# Fitting a nanobody to a bacterial dehydratase

A protein surface that mixes oily side chains, charged groups and exposed backbone poses a chemical problem: a binder must displace water from the oily parts without leaving buried polar groups unpartnered. The target here was a putative bacterial pterin-4-alpha-carbinolamine dehydratase, and the binder was a nanobody.

Target sequence: MLLHEIAKFRLHQFITLMWAEVDSKLTRTFQFSNFVEAWGFMTKVALLAEKMNHHPEWSNVYNKVEIHLTTHDSGNTVTNKDRELALAIDRLLM

Starting nanobody: EVQLVESGGGVVQPGGSLRLSCVASRIISSRFAMAWYRQTPGNQRDWLATIAQPDLTDYADSVKGRFTVSRDNAKNTVYLQMNSLRPEDTALYYCRDFQFLYWGQGTLVTVSS

The two are predicted to dock like this:
């Protein structure tokens, strides 16, 4: 438990730096080497989103993926659900 | 085209030290992490270390205490100080940025007596 909590805290610090809060959404753009890599990433994100019952607003153009996270039920604001999904997404890159 | 360049690899005896450098051709904002990986033939790349801010670092258990990642934003460079090297540290070492998701071409480290 303690080691899990320490790891979760440190990853949260990385998210605070790499995701920007823009218009009440956590926003990040990802660029991959090609479409196959971008699509593979999106497929993994889709599975995480469904497992966590929290889904992104997102778009893809060729090798670029743009992701916006917000919570509808909270009046379209950033909540811990958004931060937890951002954590899970960033772990896919690690 | 080439966005990250690793250097500093070479041949070293067990117990020795090496310092790797990774220079980015574009400015990587200090908000975004940079990381080191290594790869042996036939295997996937293994994550080693990540740095975002001077004091925000993380390490794989296999290298914790022996490797230190650091970053010089003015030089657009990330470093990996490798101490107490072992034969199993022999690999091709890569850096990666998390803003543009570039990979370098790698620098070879060989630890052998």
């Amino acid at each position: 438990m303690l080691l899990h909590e320490i790891a979760k805290f440190r990853l949260h610090q990385f998210i605070t730096l790499m995701w920007a809060e823009v218009d009440s959404k956590l926003t990040r753009t990802f660029q991959f080497s090609n479409f196959v890599e971008a699509w593979g990433f999106m497929t993994k994100v889709a599975l995480l989103a469904e497992k966590m019952n929290h889904h992104p607003e997102w778009s893809n153009v060729y090798n670029k993926v743009e992701i916006h996270l917000t919570t509808h039920d909270s009046g379209n604001t950033v909540t811990n659900k958004d931060r937890e999904l951002a954590l899970a997404i960033d772990r896919l890159l690690m | 085209e080439v966005q990250l360049v690793e250097s500093g690899g070479g041949v070293v005896q067990p117990g020795g030290s090496l310092r790797l450098s990774c220079v980015a051709s574009r400015i990587i904002s200090s908000r975004f992490a940079m990381a080191w990986y290594r790869q042996t033939p036939g295997n996937q790349r293994d994550w080693l270390a990540t740095i975002a801010q001077p004091d925000l670092t993380d390490y794989a258990d296999s290298v914790k205490g022996r490797f230190t990642v650091s970053r010089d934003n003015a030089k657009n460079t990330v470093y990996l100080q490798m101490n107490s090297l072992r034969p199993e540290d022999t690999a091709l070492y890569y850096c990666r940025d998390f803003q543009f998701l570039y990979w370098g071409q790698g620098t070879l480290v060989t630890v052998s007596s």

All structures and binding changes described here were computed, and none was measured in the lab. Residues are numbered sequentially along each chain, without an antibody scheme. Mutations were always in the nanobody, mainly in its binding loops, CDR1 to CDR3.

## CDR2 and CDR1 at the helical face

The first candidate had methionine in place of Thr50, in CDR2. The starting design had no reliable placement on the target, so the threonine had no assignable contacts. The mutation brought much tighter predicted binding and was kept. Met50 lay against the target's Phe14 and Met94, suggesting that a long, flexible, nonpolar side chain reached an oily surface that threonine could not.

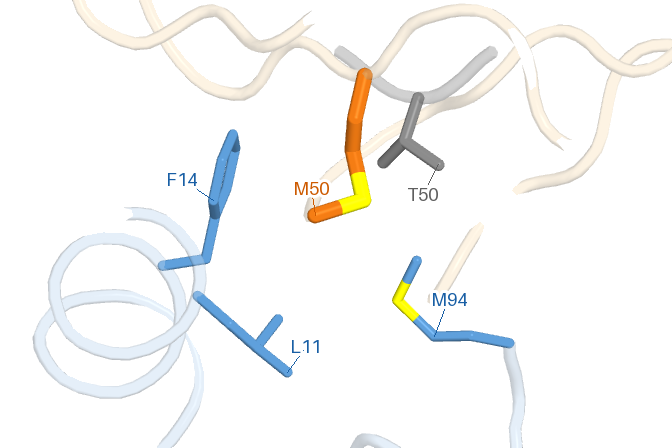
Methionine in place of Thr50 near the target's Leu11, Phe14 and Met94, with the old side chain gray, the new one orange and target residues blue. The close-ups each come from a single predicted structure, whose polar contacts are dashed; some don't hold up in repeat predictions, and the text doesn't count them.

Next came valine in place of Ala33, a CDR1 residue touching the target's Phe14. Against the best design so far, this variant won on predicted affinity and was carried forward. Val33 also reached the target's Leu17 and Met18, probably filling space that alanine had left open. Some neighboring loop contacts disappeared, while the nanobody's Tyr37 gained a hydrogen bond to the backbone of the target's Leu93.

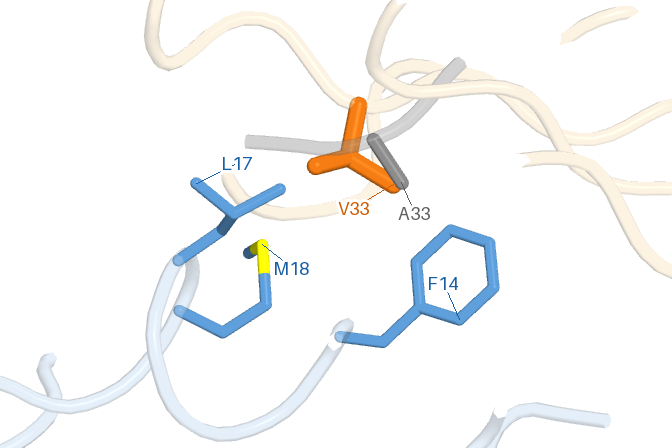
Valine in place of Ala33, with the target's Phe14, Leu17 and Met18.

## CDR3 and the far side of CDR2

One candidate put methionine in place of Phe98, which rested on the target's Met18 and Leu93 and hydrogen-bonded through its backbone to the target's Arg28. It showed essentially no change in predicted affinity and was not adopted. Met98 retained Leu93 and Arg28 but let go of Met18, and nearby CDR3 contacts with the target's Gln31 vanished. The aromatic ring appeared dispensable.

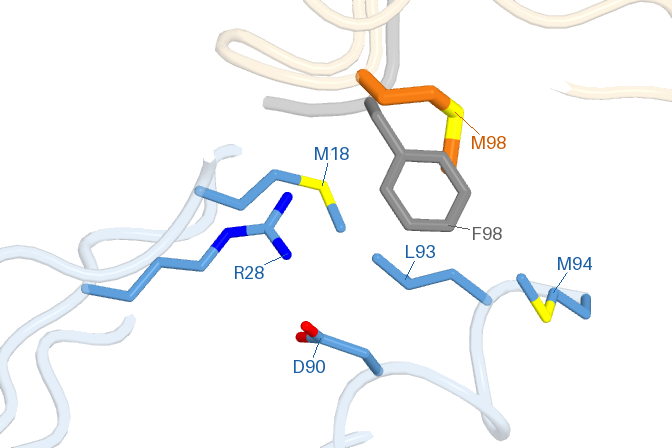
Methionine in place of Phe98, with the target's Met18, Arg28 and Leu93.

Another had serine in place of Leu56, which lay against the target's Gln13 and Phe14. According to the prediction, it bound far worse than the best design so far. Ser56 touched only Phe14, the nanobody shifted, and its Trp47 and Met50 left the target's Met94. Leucine's nonpolar bulk probably helped hold the whole orientation.

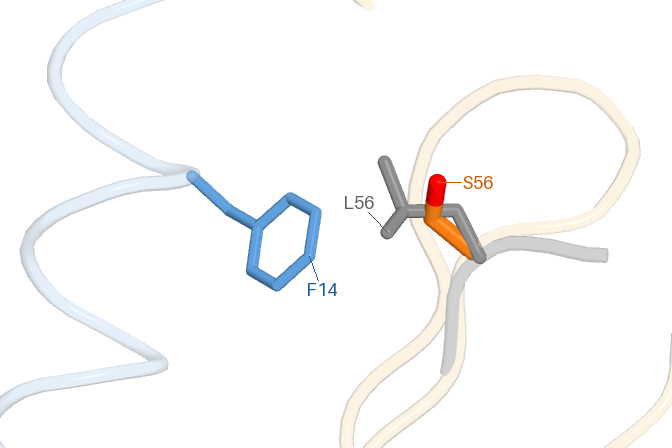
Serine in place of Leu56 beside the target's Phe14, with the old binder laid onto the new pose.

The following candidate combined tyrosine in place of Asp58 with threonine in place of Phe100. The old residues touched the target's Arg10 and Gln31, respectively. Predicted binding tightened, and both mutations stayed. Tyr58 spread across the target's Ala7, Leu11, Phe14 and Met94, whereas Thr100 only grazed Gln31, and the nanobody's hydrogen bonds to Gln31 were lost. Covering oily surface with a ring was a plausible source of the gain, but neither mutation was tested alone.

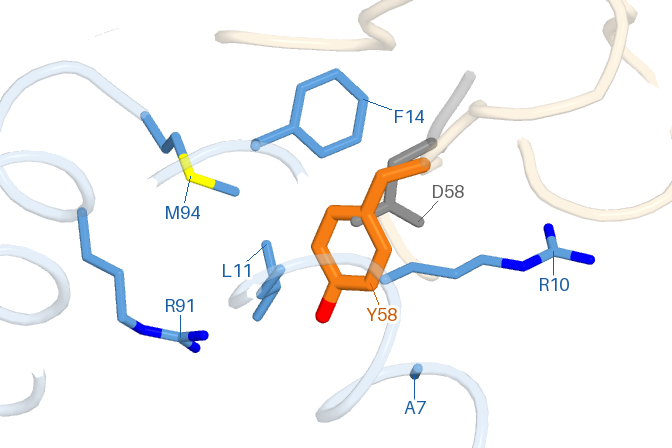
Tyrosine in place of Asp58, with the target's Ala7, Arg10, Leu11, Phe14 and Met94.

## Positions 96 and 98 in CDR3

Lysine in place of Arg96 was paired with methionine in place of Phe98. Arg96 only brushed the target's Leu93, while Phe98 still met the target's Met18, Leu93 and Arg28. The pair lost heavily on predicted affinity. No trustworthy pose remained from which to read a cause.

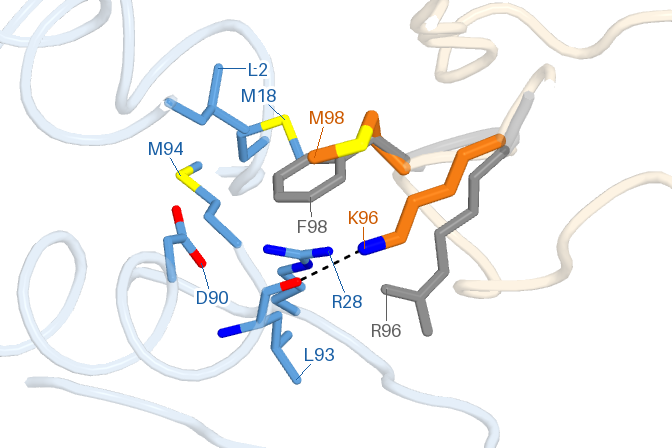
Methionine in place of Phe98 and lysine in place of Arg96, with the target's Met18, Arg28 and Leu93.

Lysine in place of Arg96 was then tried alone, altering just that marginal neighbor of the target's Leu93. Compared with the best design so far, it showed a large loss of predicted affinity. The pose was again uncertain, so this mutation sufficed to do the damage despite preserving the charge. Target contacts did not explain it; arginine's guanidinium group may have supported the loop's own shape.

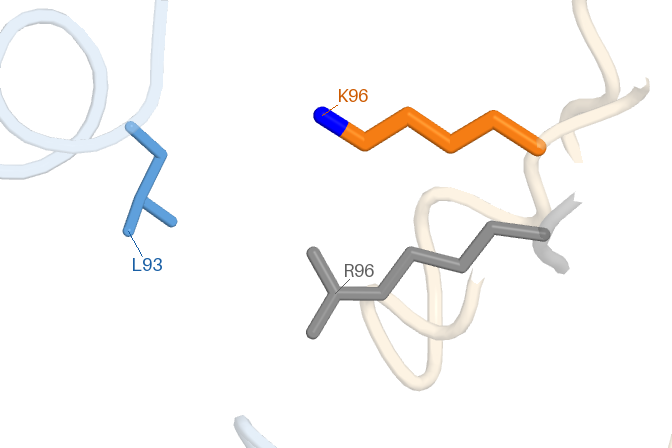
Lysine in place of Arg96, with the target's Leu93.

Serine in place of Gln53, a CDR2 residue with no lasting target contact, came together with methionine in place of Phe98, the partner of the target's Met18, Leu93 and Arg28. This candidate was predicted to bind better and became the best design so far. Ser53 also stayed clear of the target, and Met98 kept only Leu93 and Arg28. The contacts offered no explanation, and because Met98 had been neutral only in an earlier background, neither mutation could take the credit.

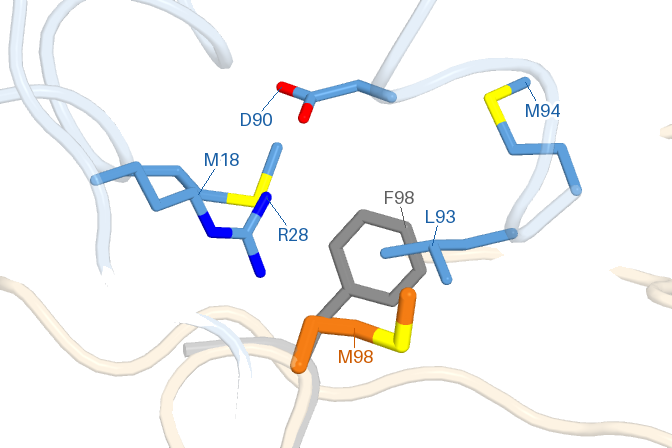
Methionine in place of Phe98, beside the target's Met18, Arg28 and Leu93.

## Around the edges of the three loops

The next candidate carried lysine in place of Arg31 and arginine in place of Tyr102. Arg31 hydrogen-bonded to the backbone of the target's Leu17, and Tyr102 skimmed the target's Gln31. Predicted binding held steady, and neither mutation was kept. Lys31 leaned on Leu17 without the hydrogen bond, Arg102 made no stable contact, and the nanobody's Met98 reached the target's Met18. That hydrogen bond therefore seemed replaceable.

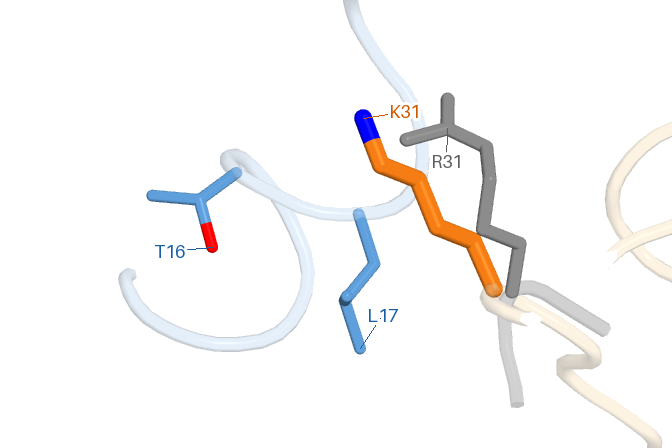
Lysine in place of Arg31, with the target's Thr16 and Leu17.

Tyrosine in place of Arg31, giving up the same hydrogen-bonding side chain, was combined with lysine in place of Ile51, which hardly touched the target's Phe14. The variant lost by a wide margin on predicted affinity. Neither new residue engaged the target, Val33 left the target's Phe14, and Tyr58 left its Ala7 and Leu11. Position 51 usually faces into a nanobody, so a charge there could have distorted CDR2, though the tyrosine might also have been responsible.

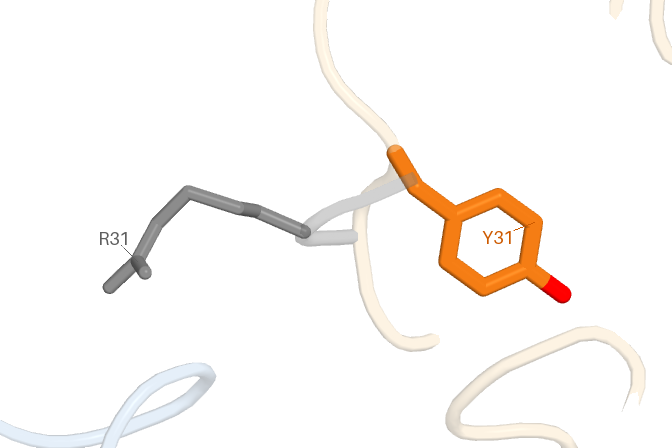
Tyrosine in place of Arg31, with the old binder laid onto the new pose and no target residue near enough to draw.

Another candidate had serine in place of Tyr58 and glutamine in place of Arg96. The tyrosine covered the target's Ala7, Leu11, Phe14 and Met94, and the arginine brushed its Leu93. Predicted affinity fell steeply. Ser58 reached only Phe14, and Gln96 had no steady partner. Uncovering the oily patch was probably costly, but position 96 had already proved sensitive by itself.

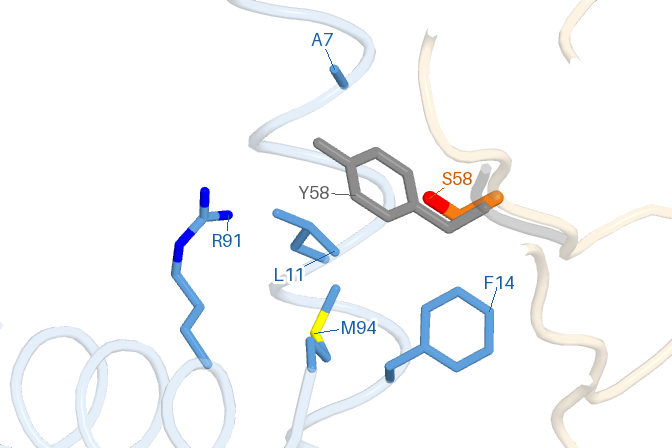
Serine in place of Tyr58, with the target's Ala7, Leu11, Phe14 and Met94.

Phenylalanine in place of Tyr58, over the same patch, was tried with proline in place of Leu101, which sat against the target's Phe30 and Phe32. The prediction was for far worse binding than the best design so far. The nanobody could no longer be placed reliably. Proline restricts the backbone and may have bent CDR3, although the missing tyrosine hydroxyl could not be excluded as a cause.

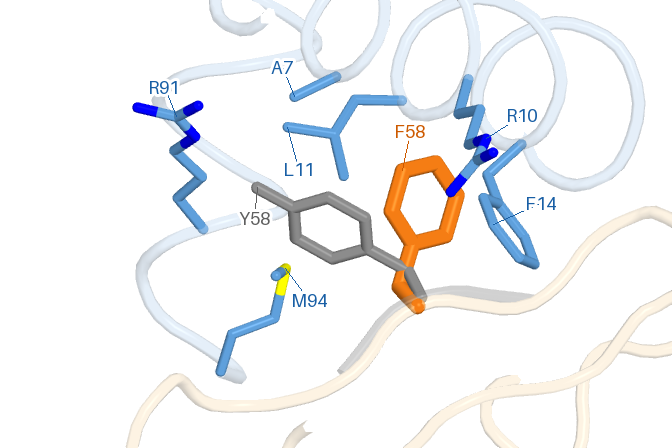
Phenylalanine in place of Tyr58 near the target's Ala7, Leu11, Phe14 and Met94, with the variant laid onto the earlier design's pose.

Glycine in place of Tyr102 removed a ring that only skimmed the target's Gln31. Predicted binding stayed about the same, and the tyrosine was retained. Gly102 made no lasting contact, which suggested that this side chain contributed little.

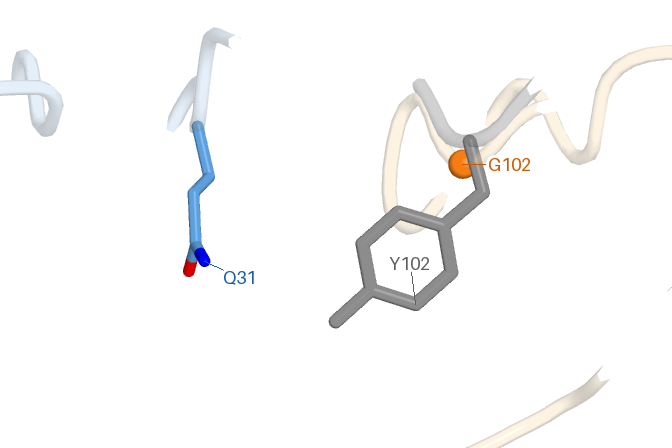
Glycine in place of Tyr102, with the target's Gln31.

## CDR2 around the target's Phe14

Tyrosine in place of Leu56 enlarged a residue that now touched the target's Arg10, Gln13 and Phe14. Against the best design so far, it lost badly on predicted affinity. Tyr56 kept Arg10 and gained a hydrogen bond to Gln13, but the pose moved, and positions 33, 52 and 56 of the nanobody all left Phe14. Together with the serine result, this implied a need for a nonpolar side chain of about leucine's size.

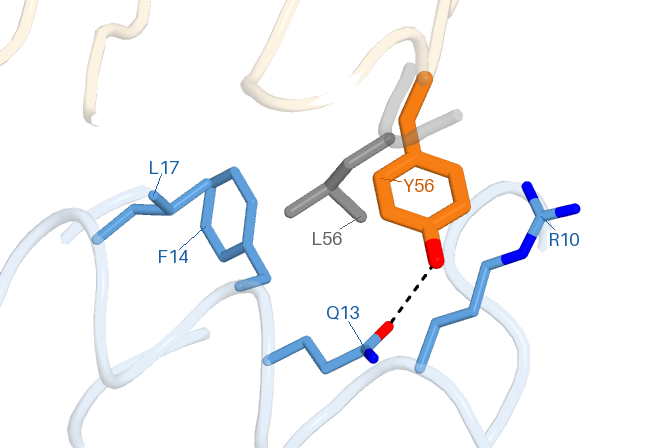
Tyrosine in place of Leu56, with the target's Arg10, Gln13, Phe14 and Leu17.

Valine in place of Ala52 added bulk to another neighbor of the target's Phe14. The variant showed a large loss of predicted affinity. Val52 touched both Phe14 and the target's Leu17, but Val33 lost those partners and Leu56 lost Phe14. Unlike position 33, this spot apparently had no spare room, and the added methyl groups pushed other side chains off the target.

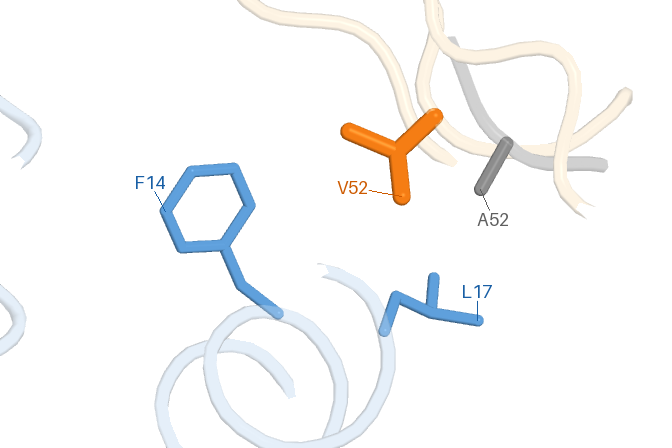
Valine in place of Ala52, with the target's Phe14 and Leu17.

## CDR3 beside the target's strand

Proline in place of Ser30, a CDR1 residue without a steady target partner, accompanied phenylalanine in place of Leu101, the contact for the target's Phe30 and Phe32. This candidate was predicted to bind worse than the best design so far. Pro30 remained off the target, while Phe101 met the target's Gln31 and Leu93 instead of its phenylalanines. The ring may have fitted poorly, though the proline's effect was not separated.

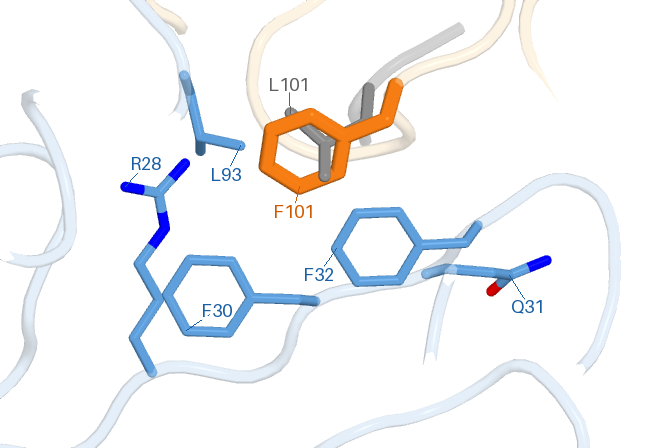
Phenylalanine in place of Leu101, with the target's Phe30, Gln31, Phe32 and Leu93.

Histidine in place of Leu101 changed only the residue facing those target phenylalanines. Predicted binding loosened. His101 hydrogen-bonded to the backbone of the target's Thr29 and touched its Phe30 and Gln31, but missed its Phe32. The polar bond apparently did not repay the lost nonpolar fit.

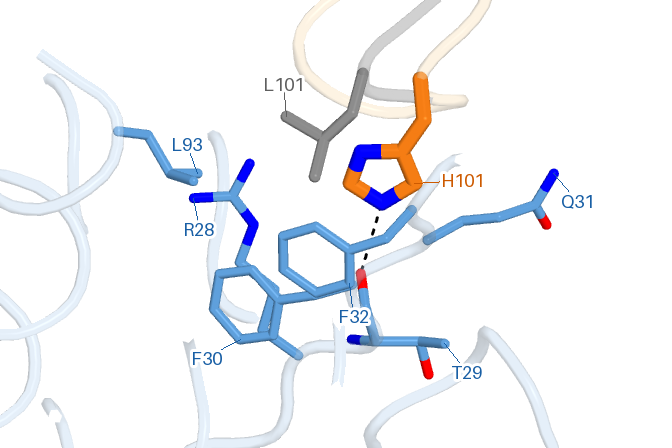
Histidine in place of Leu101, with the target's Thr29, Phe30, Gln31 and Phe32.

Tyrosine in place of Leu101 offered a larger ring to the target's Phe30 and Phe32. It lost heavily on predicted affinity. No dependable pose emerged, but the results at this position together suggested that branched leucine fitted where flat rings did not.

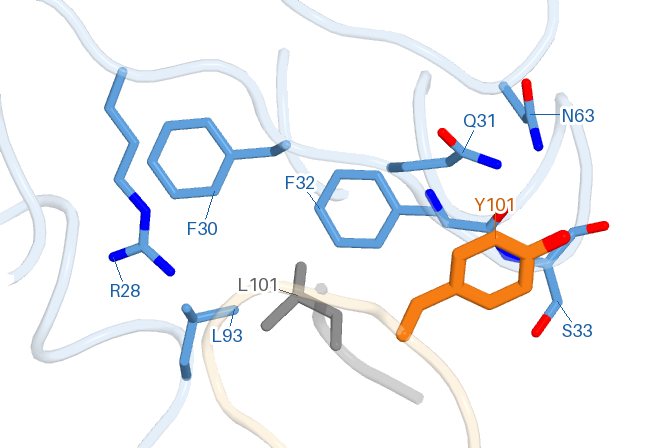
Tyrosine in place of Leu101 near the target's Phe30, Gln31 and Phe32, with the variant laid onto the earlier design's pose.

## The interface as a whole

The best design overall carried the mutations to Val33, Met50, Ser53, Tyr58, Met98 and Thr100. It had a confidently modelled interface and was predicted to bind far better than the start.

Final nanobody: EVQLVESGGGVVQPGGSLRLSCVASRIISSRFVMAWYRQTPGNQRDWLAMIASPDLTYYADSVKGRFTVSRDNAKNTVYLQMNSLRPEDTALYYCRDMQTLYWGQGTLVTVSS

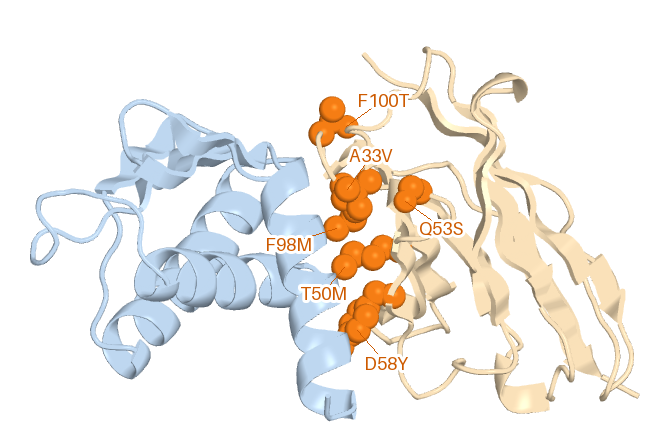
The final complex, with the target pale blue, the nanobody pale orange and side chains that differ from the start as orange spheres.

The predictions favored close nonpolar packing around the target's Phe14 and the adjoining Ala7, Leu11, Leu17, Met18 and Met94. On the nanobody, that meant valine at 33, methionine at 50, a small alanine at 52, leucine at 56 and probably tyrosine at 58. They also favored leucine at 101 against the target's Phe30 and Phe32, and arginine at 96 despite its slight contact. Position 98 accepted phenylalanine or methionine, and 102 was tolerant.

The predictions argued against extra bulk at 52, a small polar or large aromatic residue at 56, rings at 101 and lysine at 96. At 56 and 101, a new hydrogen bond did not make up for the nonpolar packing that was lost.